User: Which surface of the target, a NUDIX hydrolase domain-like protein from Mucorales, does this nanobody cover?

Target: EYGLTAREGRANNTVDENGIRQVAGCLPIDPINHRFLLITSTSDKNVWVIPKGGWEQDETVRQAAMRETWEEAGVKGPLTRHIGTFVEKAREGGIRAHHWIYEMEIREVAQRFPEEHKRERRW

Starting nanobody: QVQLVESGGGLVQSGDSLRLSCTASGRSLSTLIMGWYRQAPGKRRELVADINPGGNTYYADSVKGRFTISRDNTKDTVYLQMNSLKPEDTAVYYCNAVSPSLRREYWGKGTQVTVSS

Advisor: It covers the target's helix bearing Val61, Arg62, Gln63 and Met66, the loop leading into it, and a neighboring stretch including Leu79, His82, Thr85 and Trp100. Both the CDR loops and the framework take part, with binder residues numbered sequentially. All structures and binding effects here are computed, not measured.

User: The binder's Asp50, in CDR2, hydrogen-bonds to target Thr60 and forms a salt bridge with Arg62. Asn96, in CDR3, hydrogen-bonds to the same arginine. What do D50S and N96D together do to the strength of the complex?

Advisor: They are predicted to weaken it, and the mutant has no reliable placement. Moving the negative charge from 50 to 96 may serve Arg62 poorly, though either change could be responsible.

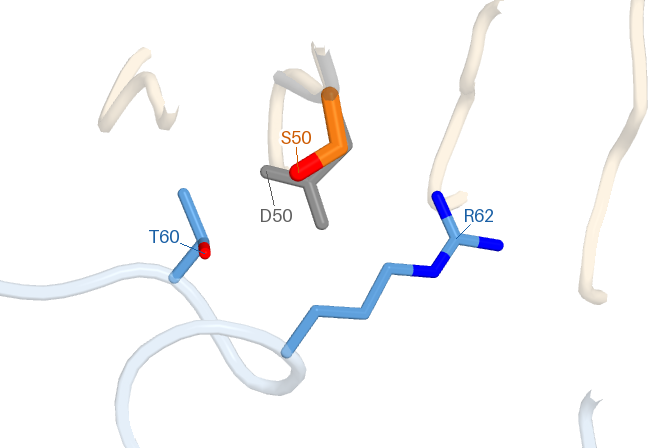
D50S overlaid on the parent's pose near target Thr60 and Arg62, with the old side chain gray, the new one orange and target residues blue. Dashes in these pictures mark polar contacts in a single prediction; the text follows the consensus of the predictions, so the two can differ.

User: Binder Asn52, also in CDR2, touches target Thr60 and hydrogen-bonds to the Glu59 backbone. Does pairing D50Y with N52I enhance affinity over the parent sequence?

Advisor: No, predicted affinity is diminished, and the binding position is uncertain. The pair removes a charge and an amide facing polar partners, which plausibly costs hydrogen bonds and the salt bridge.

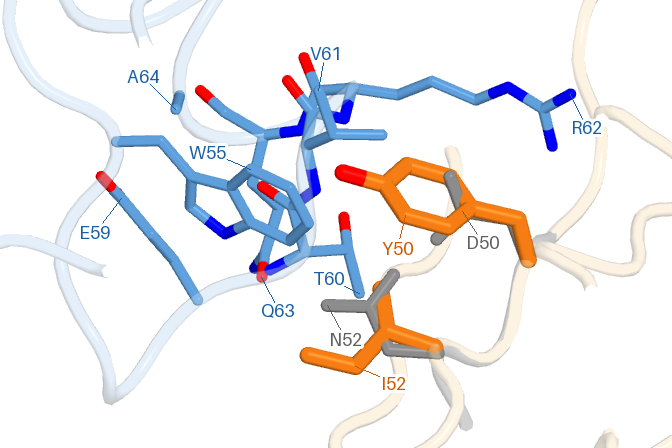
D50Y and N52I overlaid on the parent's pose near target Glu59, Thr60 and Arg62.

User: The binder's Arg103, in CDR3, rests against target Thr85. What would you anticipate from R103H?

Advisor: A decline in predicted binding, with no dependable pose. Histidine may lack the reach of arginine's long, flexible side chain.

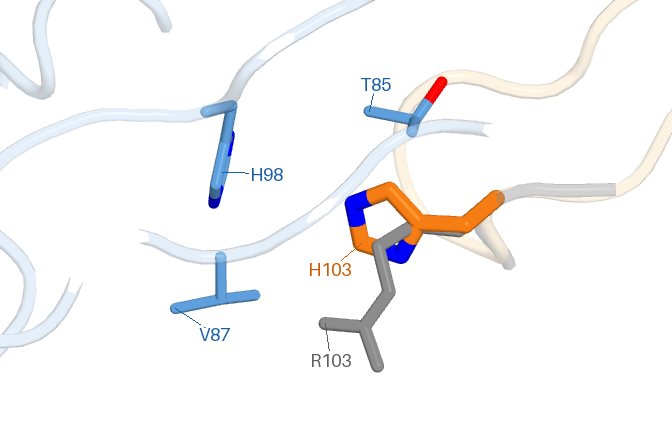
R103H overlaid on the parent's pose near target Thr85, Val87 and His98.

User: Does the binder bind better with N96G alone, at the asparagine that hydrogen-bonds to target Arg62?

Advisor: No, it is predicted to bind worse, and its placement is unclear. Glycine has no side chain to accept that bond, suggesting that the amide matters.

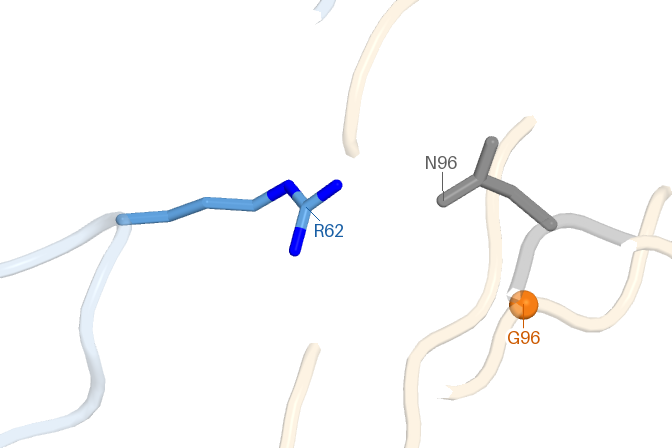
N96G beside target Arg62.

User: Binder Tyr58, in CDR2, lies against Gln63 and Met66 on the target helix. Is Y58W an improvement?

Advisor: Yes, a large predicted improvement, so this mutant becomes the parent sequence. Tryptophan meets the same residues, and its broader ring probably covers them more fully. Elsewhere, binder Asn52 loses its contacts, Asn56 moves its hydrogen bond from the target's Gln57 backbone to that of Asp58, and Arg103 gains target His98 and Trp100.

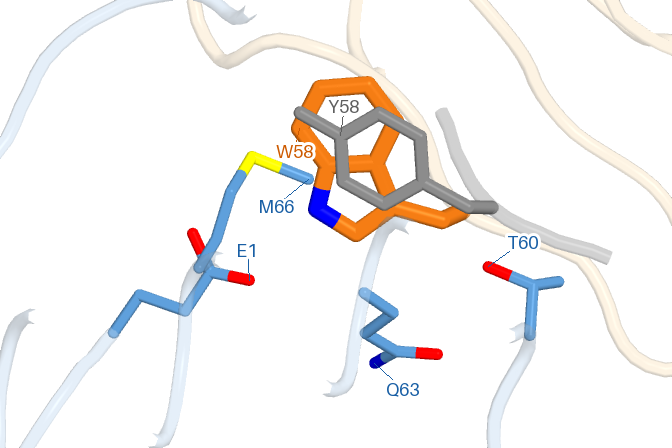
Y58W beside target Gln63 and Met66.

User: Binder Asp50 still engages target Thr60 and Arg62. What does D50Y alone do to the complex?

Advisor: It weakens it greatly in the prediction. The tyrosine touches target Glu59 and Thr60 and hydrogen-bonds to the backbone of Asp58 and Glu59, but the salt bridge is gone. The binder shifts, and its framework Leu47 loses both its packing on target Arg62 and its backbone bond to Leu79. The new bonds apparently cannot make up for this.

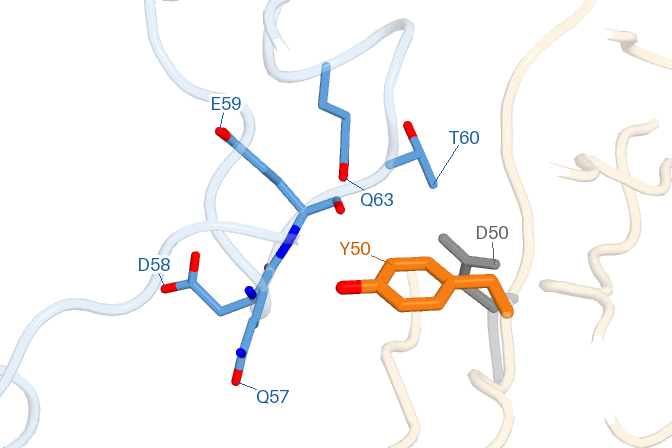
D50Y near target Asp58, Glu59 and Thr60, with the parent overlaid on the new pose.

User: Binder Gly35, in CDR1, only grazes target Arg62, while Arg103 lies against target Thr85, His98 and Trp100. Does G35Y with R103G enhance affinity?

Advisor: No, predicted affinity is sharply diminished, and no convincing pose emerges. Tyrosine could crowd Arg62, while glycine gives up the packing at 103. Their effects cannot be separated here.

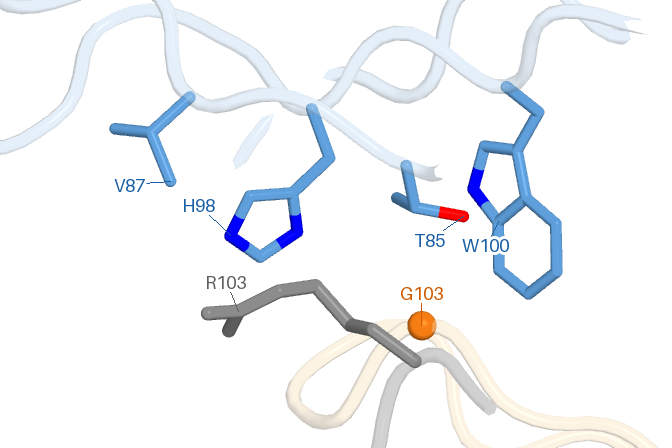
R103G near target Thr85, His98 and Trp100.

User: What would you anticipate from R103A alone, at that same arginine?

Advisor: A predicted decline. Alanine keeps target Thr85 but no longer reaches His98 or Trp100, and the binder's Glu105 loses a salt bridge to target Arg62. A methyl group seems too short to span these strands.

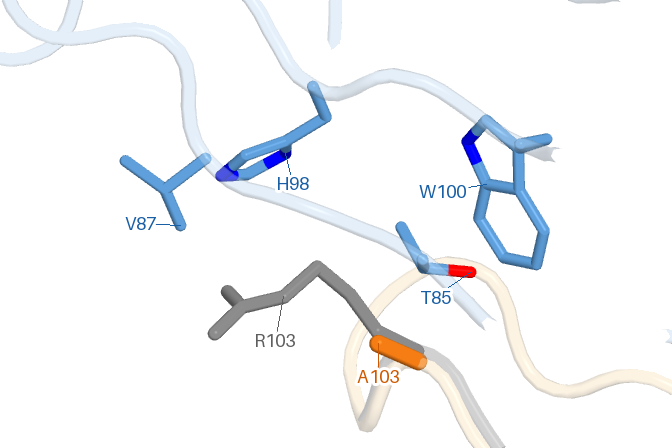
R103A near target Thr85, His98 and Trp100.

User: Binder Ile33, in CDR1, touches target Trp55, Thr60 and Val61. Is binding better with I33M?

Advisor: No, it is predicted to be worse. Methionine keeps Trp55 and Thr60 but loses Val61. The binder's Met34 backbone gains a hydrogen bond to target Arg62, while its Arg44 and Glu105 lose salt bridges. A compact, branched side chain may fit here better than a long, flexible one.

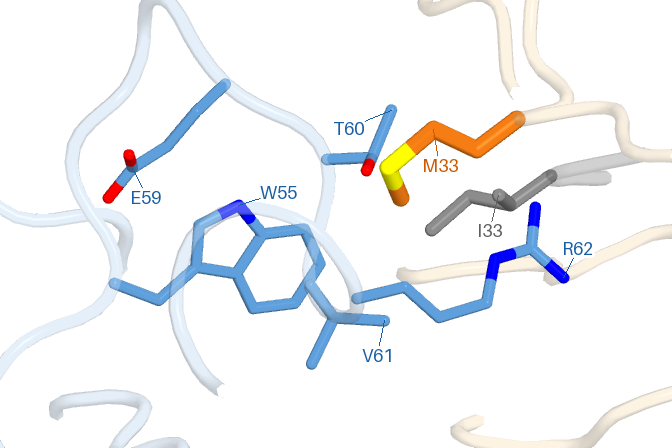
I33M near target Trp55, Thr60 and Val61.

User: Is I33V at that site an improvement when combined with S101A, at a CDR3 serine with no lasting target contact?

Advisor: Yes, a predicted improvement, and both changes enter the parent sequence. Valine touches target Trp55 and Thr60, while Ala101 makes no stable contact. Binder Tyr37, Asn52 and Asn56 gain packing on target Arg62, Thr60 and Asp58 respectively, and Arg103 leaves target Trp100. Valine loses Val61 just as methionine does, so that contact cannot explain the difference. Its smaller size may let neighbors settle closer, but neither change can be credited alone.

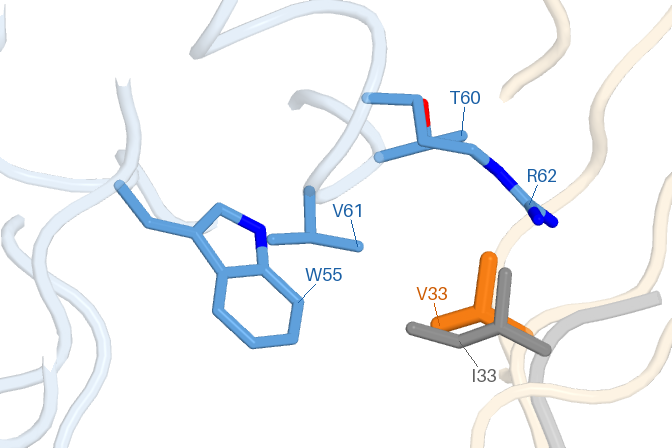
I33V near target Trp55, Thr60 and Val61.

User: Binder Trp58 sits on target Gln63 and Met66. What does W58Y do to the complex in this background?

Advisor: It is predicted to weaken it greatly. Tyrosine has the same partners, so their identity does not explain the gap. The result again suggests that the larger ring covers the helix better.

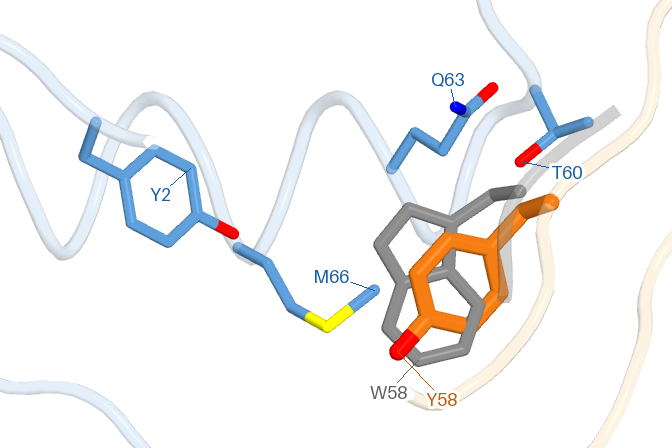
W58Y beside target Gln63 and Met66.

User: Does D50N, at the aspartate bonded to target Thr60 and Arg62, enhance affinity?

Advisor: No, predicted affinity falls steeply, and the pose becomes unreliable. Asparagine is about the same size and can still hydrogen-bond, but it is neutral. That points to the charge facing Arg62, which the serine and tyrosine also lack.

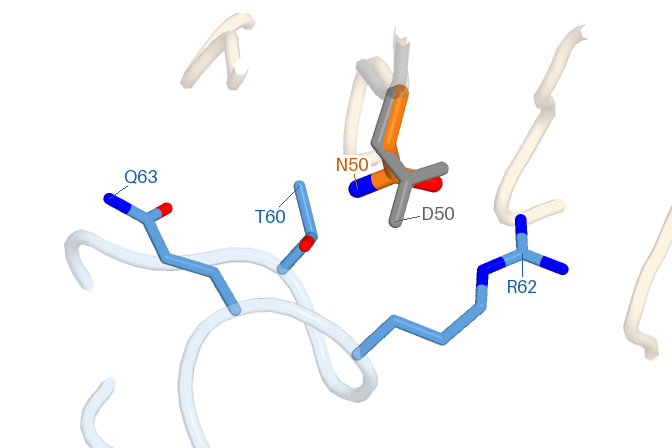
D50N overlaid on the parent's pose near target Thr60 and Arg62.

User: What would you anticipate from G35W alone, where the binder's glycine just brushes target Arg62?

Advisor: A large predicted decline, without a trustworthy pose. Glycine probably leaves room for the arginine, and a bulky ring would intrude on it.

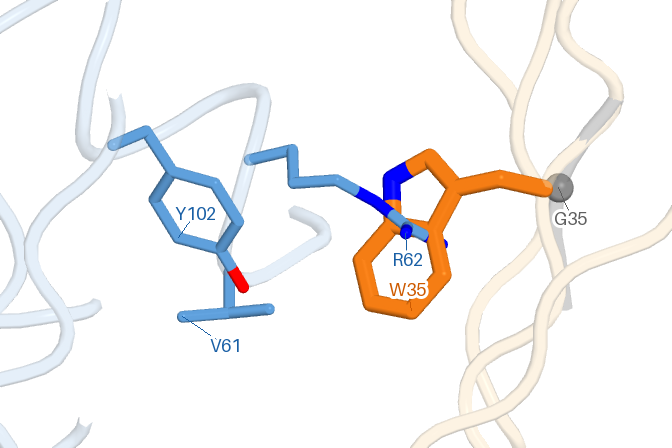
G35W overlaid on the parent's pose near target Val61, Arg62 and Tyr102.

User: Binder Asn96 hydrogen-bonds to target Arg62, and Arg103 now touches target Thr85 and His98. Is binding better with N96Q and R103H?

Advisor: No, it is predicted to be much worse, with no settled placement. Glutamine's extra length may misplace the amide, but R103H alone is already unfavorable in the starting sequence, so glutamine's share is unknown.

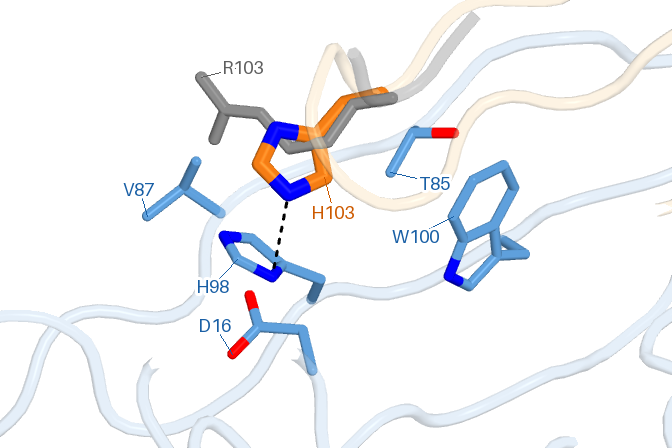
R103H near target Thr85, His98 and Trp100.

User: Binder Ile51, in CDR2, has only a glancing contact with target Thr60. Is I51Q an improvement together with N96Y, at the asparagine facing Arg62?

Advisor: No, it is a large predicted regression, and the pose is in doubt. Tyrosine may crowd Arg62, and glutamine may disturb the nanobody's own packing. Either could account for it.

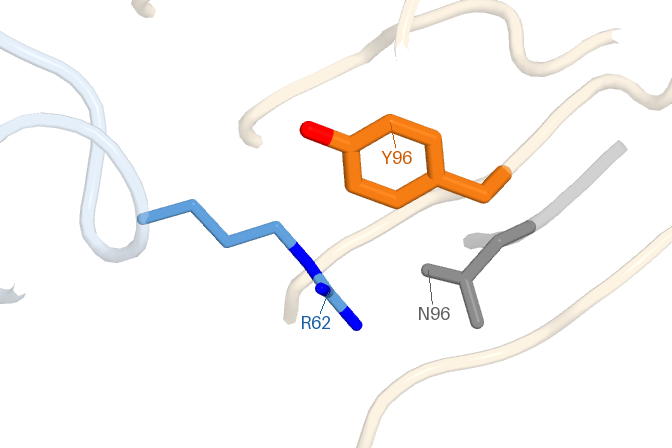
N96Y beside target Arg62.

User: Binder Pro100, in CDR3, only skims target Trp55 and Trp100. What does P100I do to the complex?

Advisor: It is predicted to strengthen it, and the change joins the parent sequence. Isoleucine packs against target Asp16, Gln22 and Trp55, probably filling space that proline leaves open. That seems to outweigh binder Tyr37 leaving target Arg62, and binder Glu46 leaving target Pro78 and Arg107.

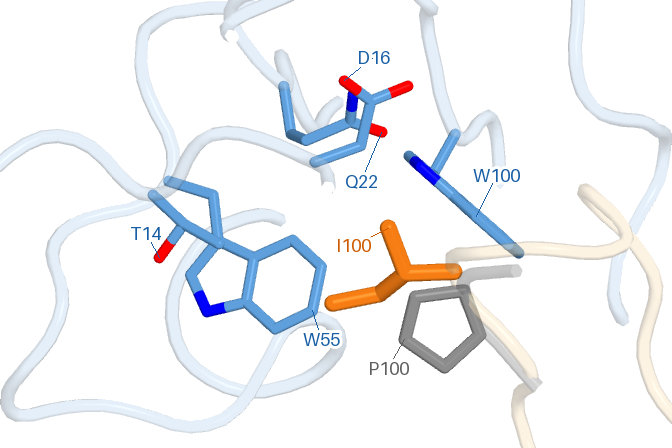
P100I near target Asp16, Gln22, Trp55 and Trp100.

User: Binder Asn56, in CDR2, touches target Asp58, and Arg103 still meets target Thr85 and His98. Does N56D with R103Y enhance affinity?

Advisor: No, predicted affinity is diminished. Tyr103 packs against target Asp16 and His98, hydrogen-bonds to Asp16, and makes a backbone hydrogen bond with Thr85. Asp56 stays against target Asp58. Like charges may repel there, and losing the arginine may also cost something despite the new bonds.

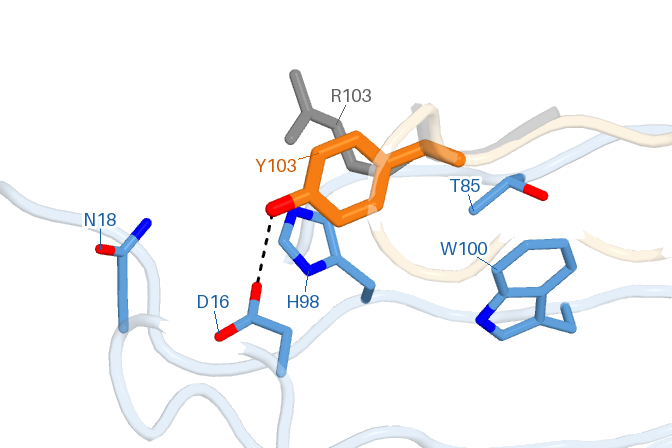
R103Y near target Asp16, Thr85 and His98.

User: Binder Gly35 lightly touches target Arg62, and Arg104, in CDR3, hardly reaches target Trp100. What would you anticipate from G35N with R104I?

Advisor: A large predicted decline, with no credible pose. Even asparagine may be too big at 35, consistent with the aromatic mutants, though R104I could contribute.

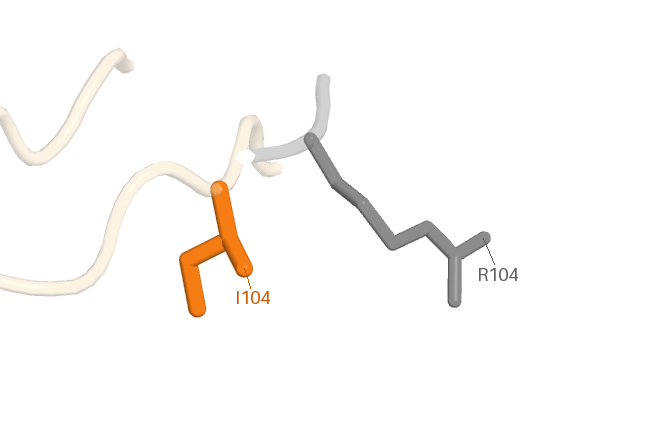
R104I, with no target residue close enough to be drawn.

User: Which design is best overall?

Advisor: The one carrying I33V, Y58W, P100I and S101A. It is predicted to bind far better than the start, with a confidently modelled interface.

Its sequence: QVQLVESGGGLVQSGDSLRLSCTASGRSLSTLVMGWYRQAPGKRRELVADINPGGNTWYADSVKGRFTISRDNTKDTVYLQMNSLKPEDTAVYYCNAVSIALRREYWGKGTQVTVSS

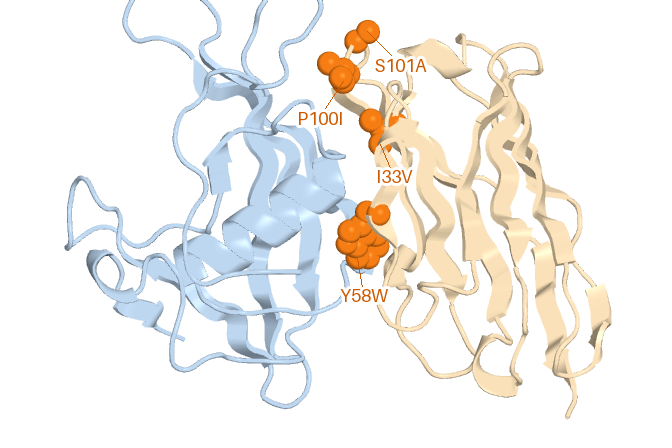
The whole final complex, with the target pale blue, the binder pale orange and the side chains that differ from the start as orange spheres.

User: What does this target want from a binder?

Advisor: The predictions favor a polar setting for target Arg62: a negative charge at binder position 50, a short amide at 96 and glycine at 35, apparently to leave room. Around that center they favor tryptophan at 58 over target Gln63 and Met66, isoleucine at 100 against target Asp16, Gln22 and Trp55, and a long arginine at 103 across target Thr85 and His98. A small branched residue suits 33, though valine's gain comes only alongside Ala101.

The modelled interface also draws on positions left unvaried. Binder Leu47 pairs its backbone with target Leu79, Val98 packs against target Val61 and Trp100, and Arg44 forms salt bridges with target Glu103 and Glu105. The binder's own Glu105 offers target Arg62 another negative charge.

The predictions disfavor neutralizing 50, adding bulk at 35, removing the amide at 96, shortening 103, methionine at 33 and the smaller tyrosine ring at 58.